# Designing a minibinder against a Paenibacillus carrier domain

This site on a carrier domain-containing protein from Paenibacillus poses a mixed chemical problem. Exposed leucine, isoleucine, valine and methionine side chains lie beside charged groups and a polar loop. A binder has to cover the greasy surface while finding partners for any polar groups it takes out of water.

Target sequence: MVKCDEKVIEVLKRITQLEDITMESSLTNDLLIDSLSFIRVIVELENGFHFKFDNEDMIIEMFPKVMDLAQYIKLKS

Starting minibinder, 73 residues: SNLSPEERDDARRYLLYAANVVFDMGVTDPDEARRVVREVAEIVGITDEEVIDEGYDMMIREVERRRARAAAQ

Co-folded model of the target and the binder:
């Protein structure tokens, strides 16, 4: 839990250049990630955790908050 | 191209993601749709033009499939 959560937050900090990211942060409202830029998040998480998103799950609306990404990665890795 | 089969499959998967953007934005102009594919390619670092062209074709077929399905509902 903690290692995965921290790593997801560090990836998002690097991509967005924001400092105040938590597990409760909204991808669209707090991090301002849109549908086009979401592909960079996907690529960085896949590389960082050595897993692949299912194609049908590559939709930003599936992940309202950072914790939803972390949960997905835990299920897939 | 020097991409492995796995790297080419990943590139195709990422370029197919452009279908989400094109469909959701309602883009119907082929030139605009190609610009979206090239923007995704730039973001993920794909430079092989044959791969990008194949990705565009796959993306267009997927957008057309989604539009046909939506029209039937």

All structures and shifts in affinity here come from computation, not experiment. Each trial makes its replacements in the parent sequence, the best design up to that point. Target residues are labelled as such; all others are the binder's.

## Trial 1: Glu6 to Leu and Tyr14 to Leu

In helix 1, Glu6 has no stable contact, while Tyr14 lies against target Ile39, Val43 and Glu46 and hydrogen-bonds to that glutamate. Predicted affinity is much lower. Leu14 reaches only target Val43 and Leu6 stays uninvolved, so losing the ring and its hydroxyl is the likely cost.

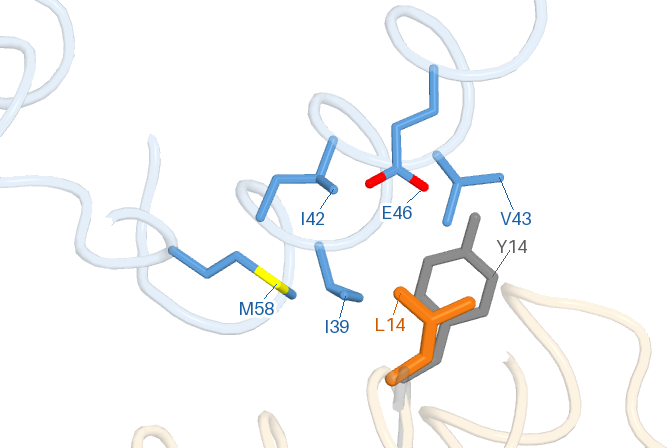
Tyr14 to Leu, old side chain gray and new orange, with target residues including Ile39, Val43 and Glu46 in blue. Each close-up shows one of several predicted models, with close polar atoms joined by dashes; the text follows the consensus of the predictions, so the two can differ.

## Trial 2: Glu6 to Val and Arg13 to Val

Glu6 changes alongside helix 1's Arg13, which forms a salt bridge with target Glu46 and touches target Asn55, but sits near the like charge of target Lys52. The pair gives far lower predicted affinity. Val6 has no partner, and Val13 meets target Asn55 and Met58, apparently a poor exchange for the salt bridge.

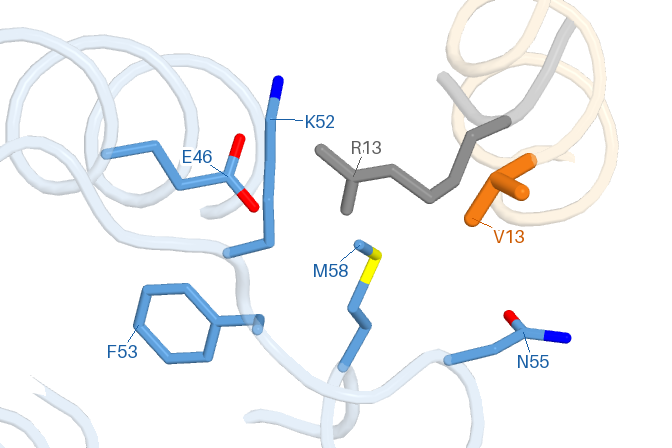
Arg13 to Val beside target Glu46, Asn55 and Met58.

## Trial 3: Tyr17 to Arg and Asn20 to Ser

Further along helix 1, Tyr17 covers target Ser35, Phe38, Ile39, Ile42 and Met58 and hydrogen-bonds to the serine's backbone. Asn20 bonds to the backbone of target Met58. Predicted affinity comes out much lower. Arg17 retains only target Ile39 and Met58, and Ser20 disengages. Both backbone bonds disappear, and either replacement could be responsible for the decline.

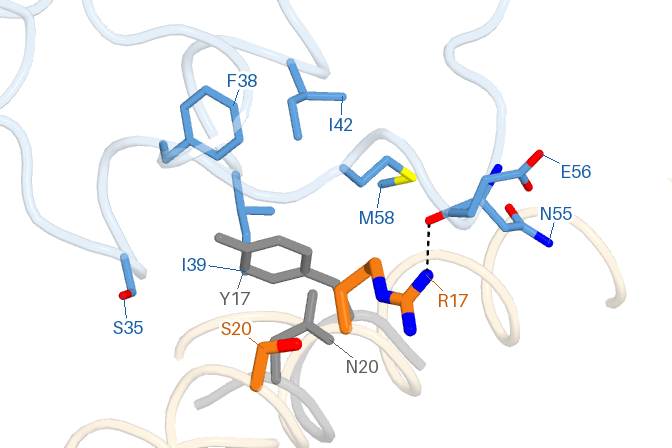
Tyr17 to Arg and Asn20 to Ser near target Ser35, Ile39 and Met58.

## Trial 4: Arg13 to Leu and Val40 to Arg

Arg13 pairs with target Glu46, and Val40 in helix 2 grazes target Leu36 and Ile39. With both replaced, predicted affinity is far lower. The variant cannot be placed reliably, so its contacts are unknown. Removing a paired charge while adding one beside hydrophobic surface may be doubly costly.

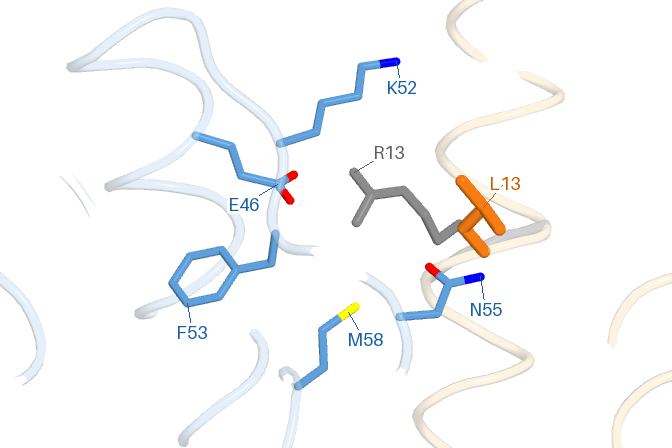
Arg13 to Leu, superimposed on the parent's pose, near target Glu46 and Lys52.

## Trial 5: Glu6 to Pro and Arg13 to Tyr

Proline replaces the noncontacting Glu6, and a ring replaces the Arg13 charge facing target Glu46. Predicted affinity is much lower. Pro6 makes no contact, while Tyr13 rests against target Asn55 and Met58 and bonds to the asparagine's backbone. That seems insufficient to offset the missing salt bridge and Tyr17's withdrawal from target Phe38 and Ile42.

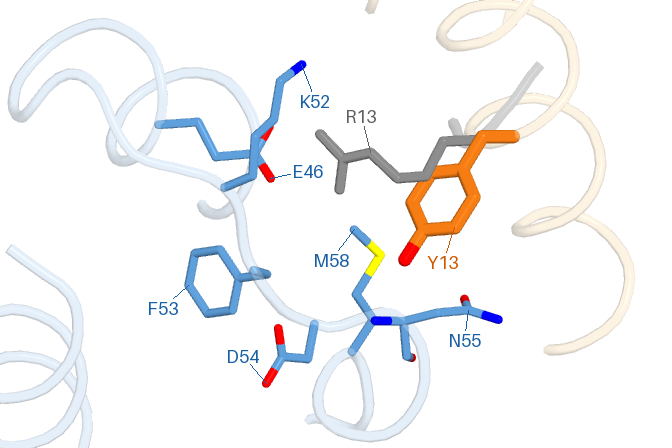
Arg13 to Tyr with target Glu46, Asn55 and Met58.

## Trial 6: Glu6 to Tyr and Arg13 to Met

Glu6, outside the interface, becomes aromatic, and Arg13, the partner of target Glu46, becomes a flexible neutral chain. The result is a far lower predicted affinity. Tyr6 finds no partner, Met13 touches only target Asn55, and Asn20 loses its backbone bond. Length without charge appears inadequate at position 13.

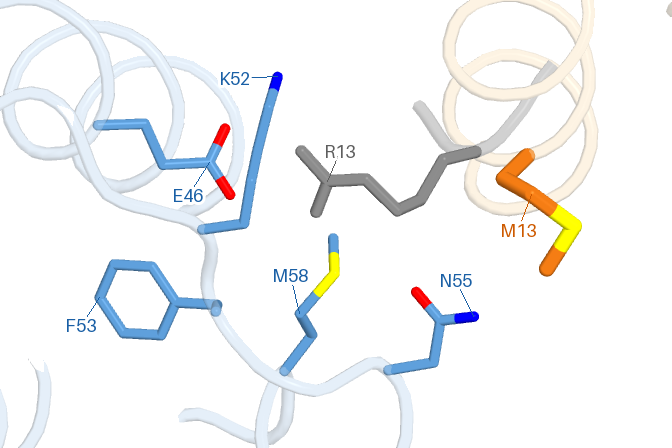
Arg13 to Met near target Glu46, Lys52 and Asn55.

## Trial 7: Tyr14 to Ala and Asn20 to His

Tyr14 spans target Ile39, Val43 and Glu46, while Asn20 holds the backbone of target Met58. This variant has much lower predicted affinity. Ala14 falls out of contact, His20 leans on target Ile59 instead, and Val44 leaves target Val43. Lost packing and lost hydrogen bonds probably both contribute.

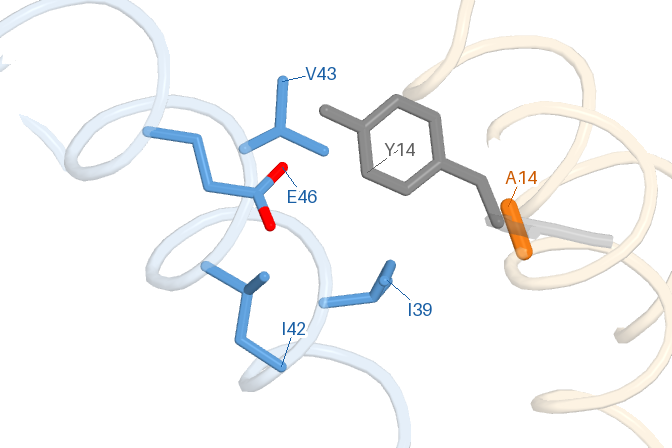
Tyr14 to Ala opposite target Ile39, Val43 and Glu46.

## Trial 8: Tyr14 to Phe and Ile43 to Glu

Tyr14 hydrogen-bonds to target Glu46, and Ile43 in helix 2 sits against target Leu36, Ile39 and Arg40. Predicted affinity is far lower, and no dependable binding geometry emerges. A carboxylate beside greasy side chains is a plausible liability, but its effect cannot be separated from that of the missing hydroxyl.

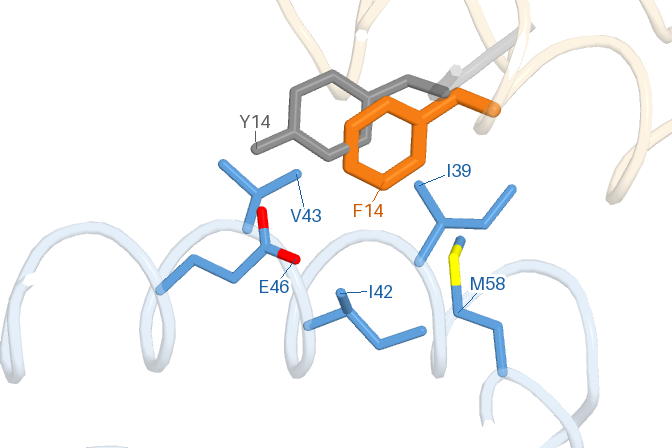
Tyr14 to Phe with target Ile39, Val43 and Glu46.

## Trial 9: Asn20 to Tyr and Val21 to Ser

Asn20 bonds to the backbone of target Met58, and neighboring Val21 contacts target Ser35 and Leu36. Predicted affinity is lower. Tyr20 reaches target Ser35 and Ile59 and hydrogen-bonds to target Glu61, but Ser21 only skims the valine's former partners. Ile43 also leaves target Leu36, whose reduced coverage may outweigh the new contacts.

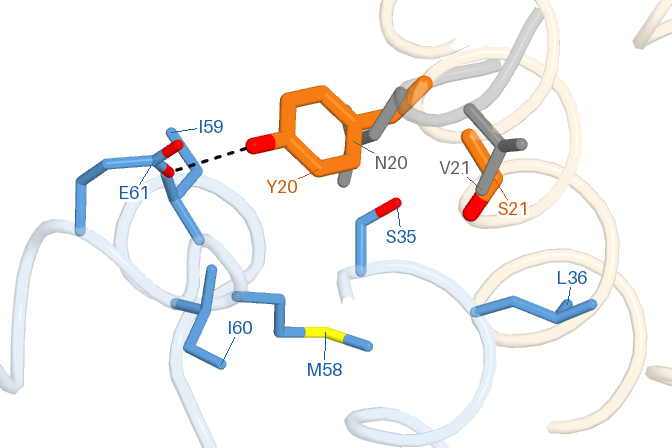
Asn20 to Tyr and Val21 to Ser near target Ser35, Leu36, Ile59 and Glu61.

## Trial 10: Asp10 to Asn and Val44 to Ala

Asp10 in helix 1 forms a salt bridge with target Lys52, and Val44 in helix 2 contacts target Ile39 and Val43. Predicted affinity is higher, and both replacements enter the parent sequence.

Asn10 merely brushes target Glu46 and Lys52, Ala44 brushes target Val43, and Ile43 loses target Leu36. These thinner contacts do not explain the gain. Neutralizing position 10 might ease repulsion from target Glu46, or alanine might let the helices settle better.

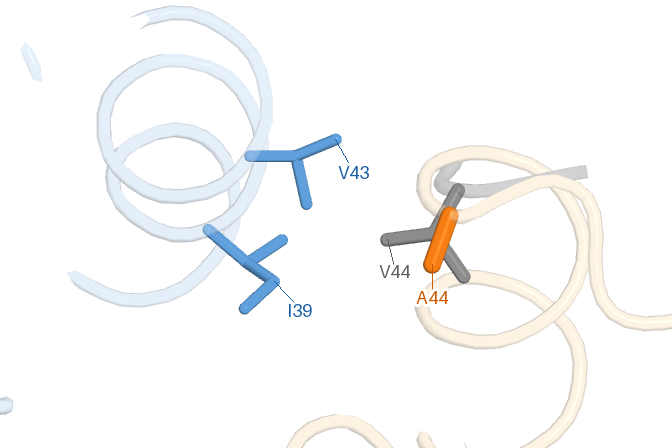
Val44 to Ala facing target Ile39 and Val43.

## Trial 11: Val36 to Asn and Val40 to Pro

In helix 2 of the new parent sequence, Val36 has no lasting target contact and Val40 rests on target Ile39. Replacing them leaves predicted affinity much lower. Asn36 stays off the target and Pro40 only grazes target Leu36. Proline lacks a backbone amide hydrogen and may distort the helix as well as giving up packing.

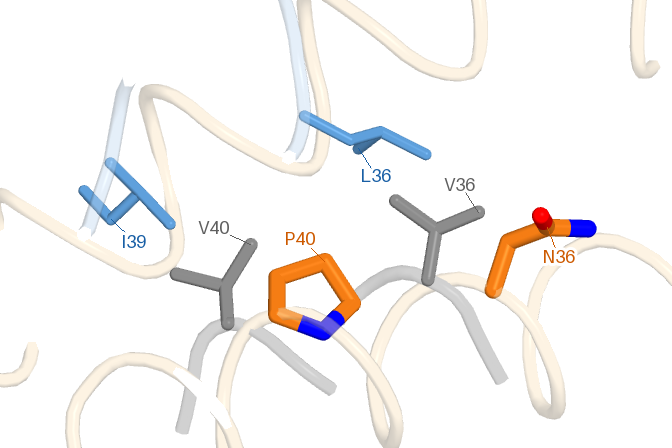
Val40 to Pro and Val36 to Asn with target Leu36 and Ile39.

## Trial 12: Tyr17 to Leu and Met25 to Arg

Tyr17 lies across the patch around target Ile39 and Met58, whereas Met25, late in helix 1, has no regular partner. The pair yields higher predicted affinity and is carried forward.

Leu17 keeps target Ile39 and Met58, and Arg25 lightly touches target Asp34 and Leu36. Arg13 gains a hydrogen bond to target Asn55, and Ile43 trades target Ile39 for target Leu36. Leucine may fit the patch more easily, and arginine may complement the nearby acid, but neither effect is isolated.

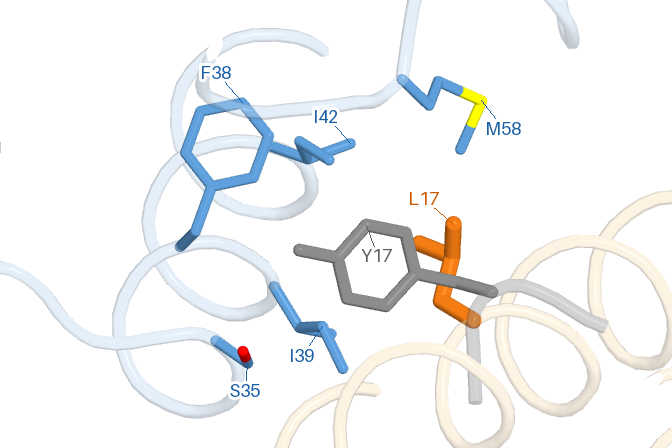
Tyr17 to Leu among target Ser35, Phe38, Ile39 and Met58.

## Trial 13: Asp31 to Ala and Asp57 to Arg

Neither Asp31 in helix 2 nor Asp57 in helix 3 engages the target. Predicted affinity is essentially unchanged, so the parent sequence stays. The new side chains make no contact either, suggesting that charge at these positions matters little.

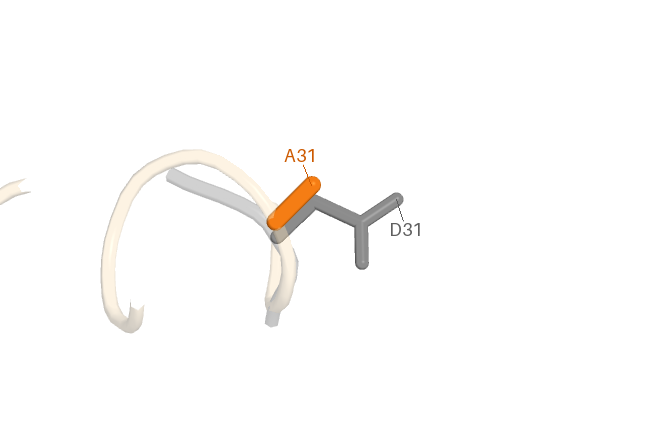
Asp31 to Ala, with no target residue close enough to show.

## Trial 14: Asn10 to Tyr and Ala18 to Phe

On helix 1, Asn10 makes glancing contact with target Glu46 and Lys52, as Ala18 does with target Ile39. Predicted affinity is far lower with the two rings. Tyr10 hardly reaches target Lys52, Phe18 finds no steady partner, and Arg13 loses its bond to target Asn55. The bulk probably disturbs the existing fit.

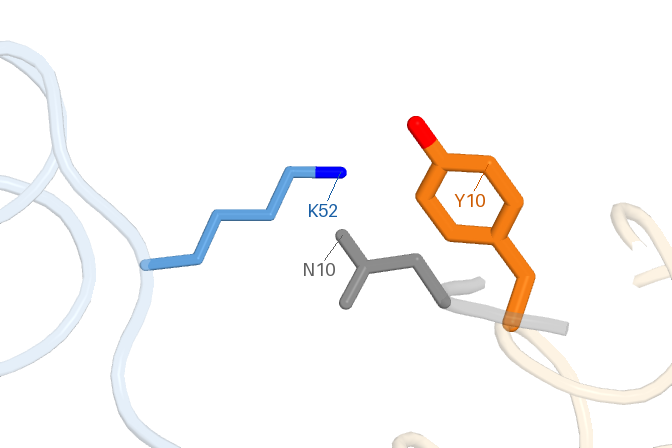
Asn10 to Tyr near target Lys52, with the parent superimposed on the variant's pose.

## Trial 15: Ala18 to Ser and Arg66 to Met

Ala18 skims target Ile39, while Arg66 in helix 3 lies outside the interface. Predicted affinity stays about level, and neither replacement is kept. Ser18 preserves the light contact and Met66 makes none, consistent with position 18 accepting small side chains.

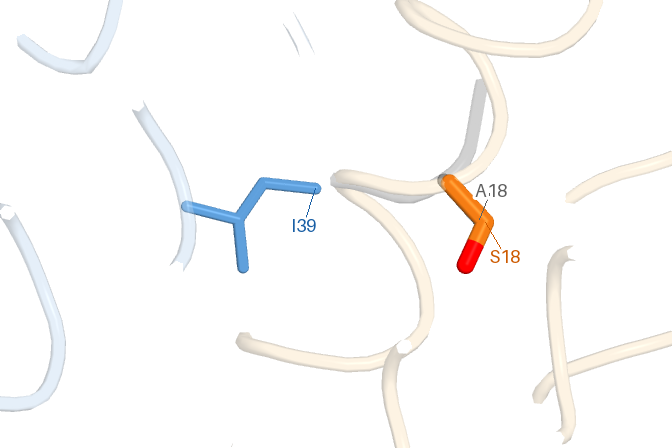
Ala18 to Ser beside target Ile39.

## Trial 16: Leu17 to Lys and Val40 to Leu

Leu17 and Val40 both meet target Ile39, and Leu17 also covers target Met58. Predicted affinity ends up much lower. Lys17 keeps the same partners and Leu40 adds target Leu36, but Arg13 loses a hydrogen bond to the backbone of target Phe53. Burying a charge at position 17 could be costly, as with the earlier arginine, though Leu40 might also crowd the interface.

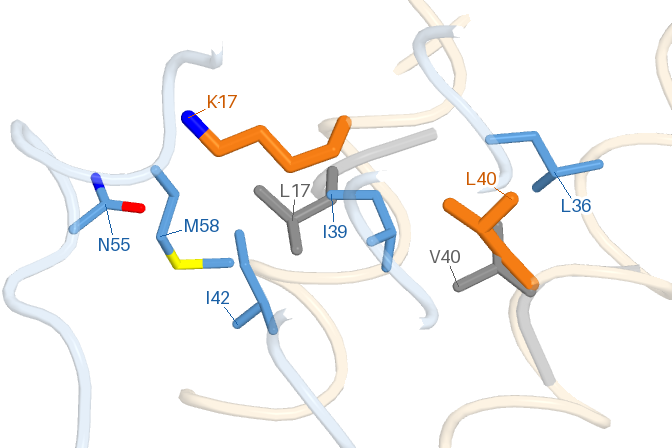
Leu17 to Lys and Val40 to Leu against target Leu36, Ile39 and Met58.

## Trial 17: Arg13 to Trp and Arg25 to Asn

Arg13 now pairs with target Glu46, touches target Lys52 and Met58, and hydrogen-bonds to target Asn55 and the target Phe53 backbone. Arg25 brushes target Asp34 and Leu36. Predicted affinity is lower. Trp13 contacts target Asn55 and Met58, bonding to the former's backbone, while Asn25 disengages. A new salt bridge from Glu39 to target Arg40 may partly offset the one lost.

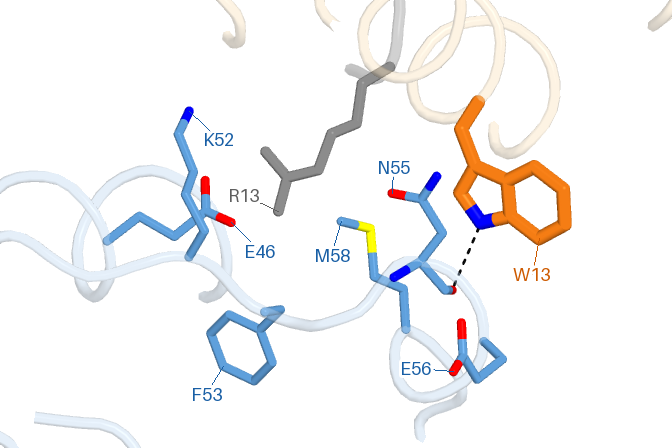
Arg13 to Trp beside target Glu46, Phe53, Asn55 and Met58.

## Trial 18: Tyr14 to Trp and Val21 to Phe

Tyr14 touches target Val43 and bonds to target Glu46; Val21 covers target Ser35 and Leu36. Enlarging both gives far lower predicted affinity. Trp14 spreads to target Ile39, Ile42 and Met58 but lacks the hydrogen bond, Phe21 keeps valine's partners, and Val40 leaves target Ile39. Broader contact seemingly cannot repay the lost bond or possible crowding.

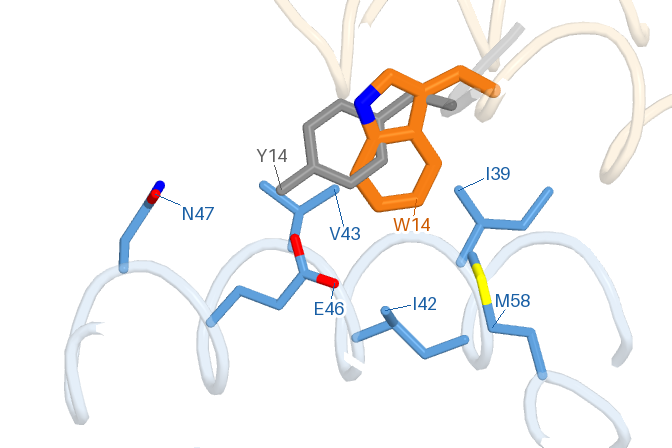
Tyr14 to Trp among target Ile39, Ile42, Val43 and Glu46.

## Trial 19: Tyr14 to Arg and Val21 to His

Tyr14, beside target Val43 and Glu46, and Val21, beside target Ser35 and Leu36, both become more polar. Predicted affinity is much lower. Arg14 forms a salt bridge with target Glu46 but abandons target Val43, and His21 retains only target Leu36. Arg13 also loses its bond to target Asn55. The added ion pair appears to be no substitute for those interactions.

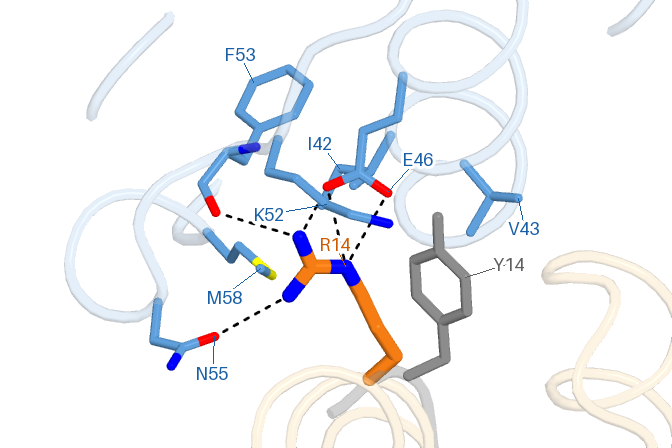
Tyr14 to Arg near target Val43, Glu46 and Asn55.

## The resulting design and what the target wants

The best design comes from trial 12 and carries Asp10 to Asn, Tyr17 to Leu, Met25 to Arg and Val44 to Ala. Its predicted affinity is far higher than the starting design's, and its interface is modelled with confidence.

Final sequence: SNLSPEERDNARRYLLLAANVVFDRGVTDPDEARRVVREVAEIAGITDEEVIDEGYDMMIREVERRRARAAAQ

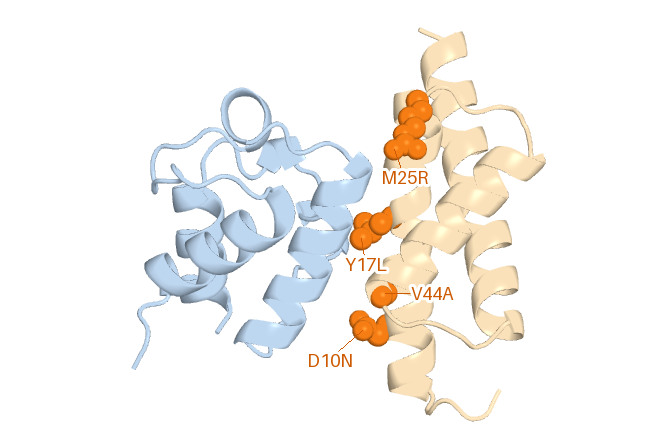
The final complex, target pale blue and binder pale orange, with replaced side chains as orange spheres.

The predictions favor Arg13 and Tyr14 together at target Glu46, with the arginine also bonding to target Phe53 and Asn55 and the tyrosine covering target Val43. Every variant replacing either has lower predicted affinity, although each carries a second replacement. Asn20 and Asp24 add hydrogen bonds to the target Met58 backbone and target Ser35, respectively.

Over target Leu36, Ile39, Val43 and Met58, the predictions favor moderately sized aliphatic side chains: Leu17, Val21, Val40 and Ile43, with Glu39 also resting against the target leucine. Position 18 tolerates alanine or serine. Asn10 with Ala44, and Leu17 with Arg25, are supported only as pairs.

The predictions argue against charges at positions 17, 40 and 43, proline within helix 2, polar replacements at 21, and larger rings at 10, 14, 18 and 21. Matching each side chain's size and chemistry to the surface opposite it appears to matter more than adding contacts.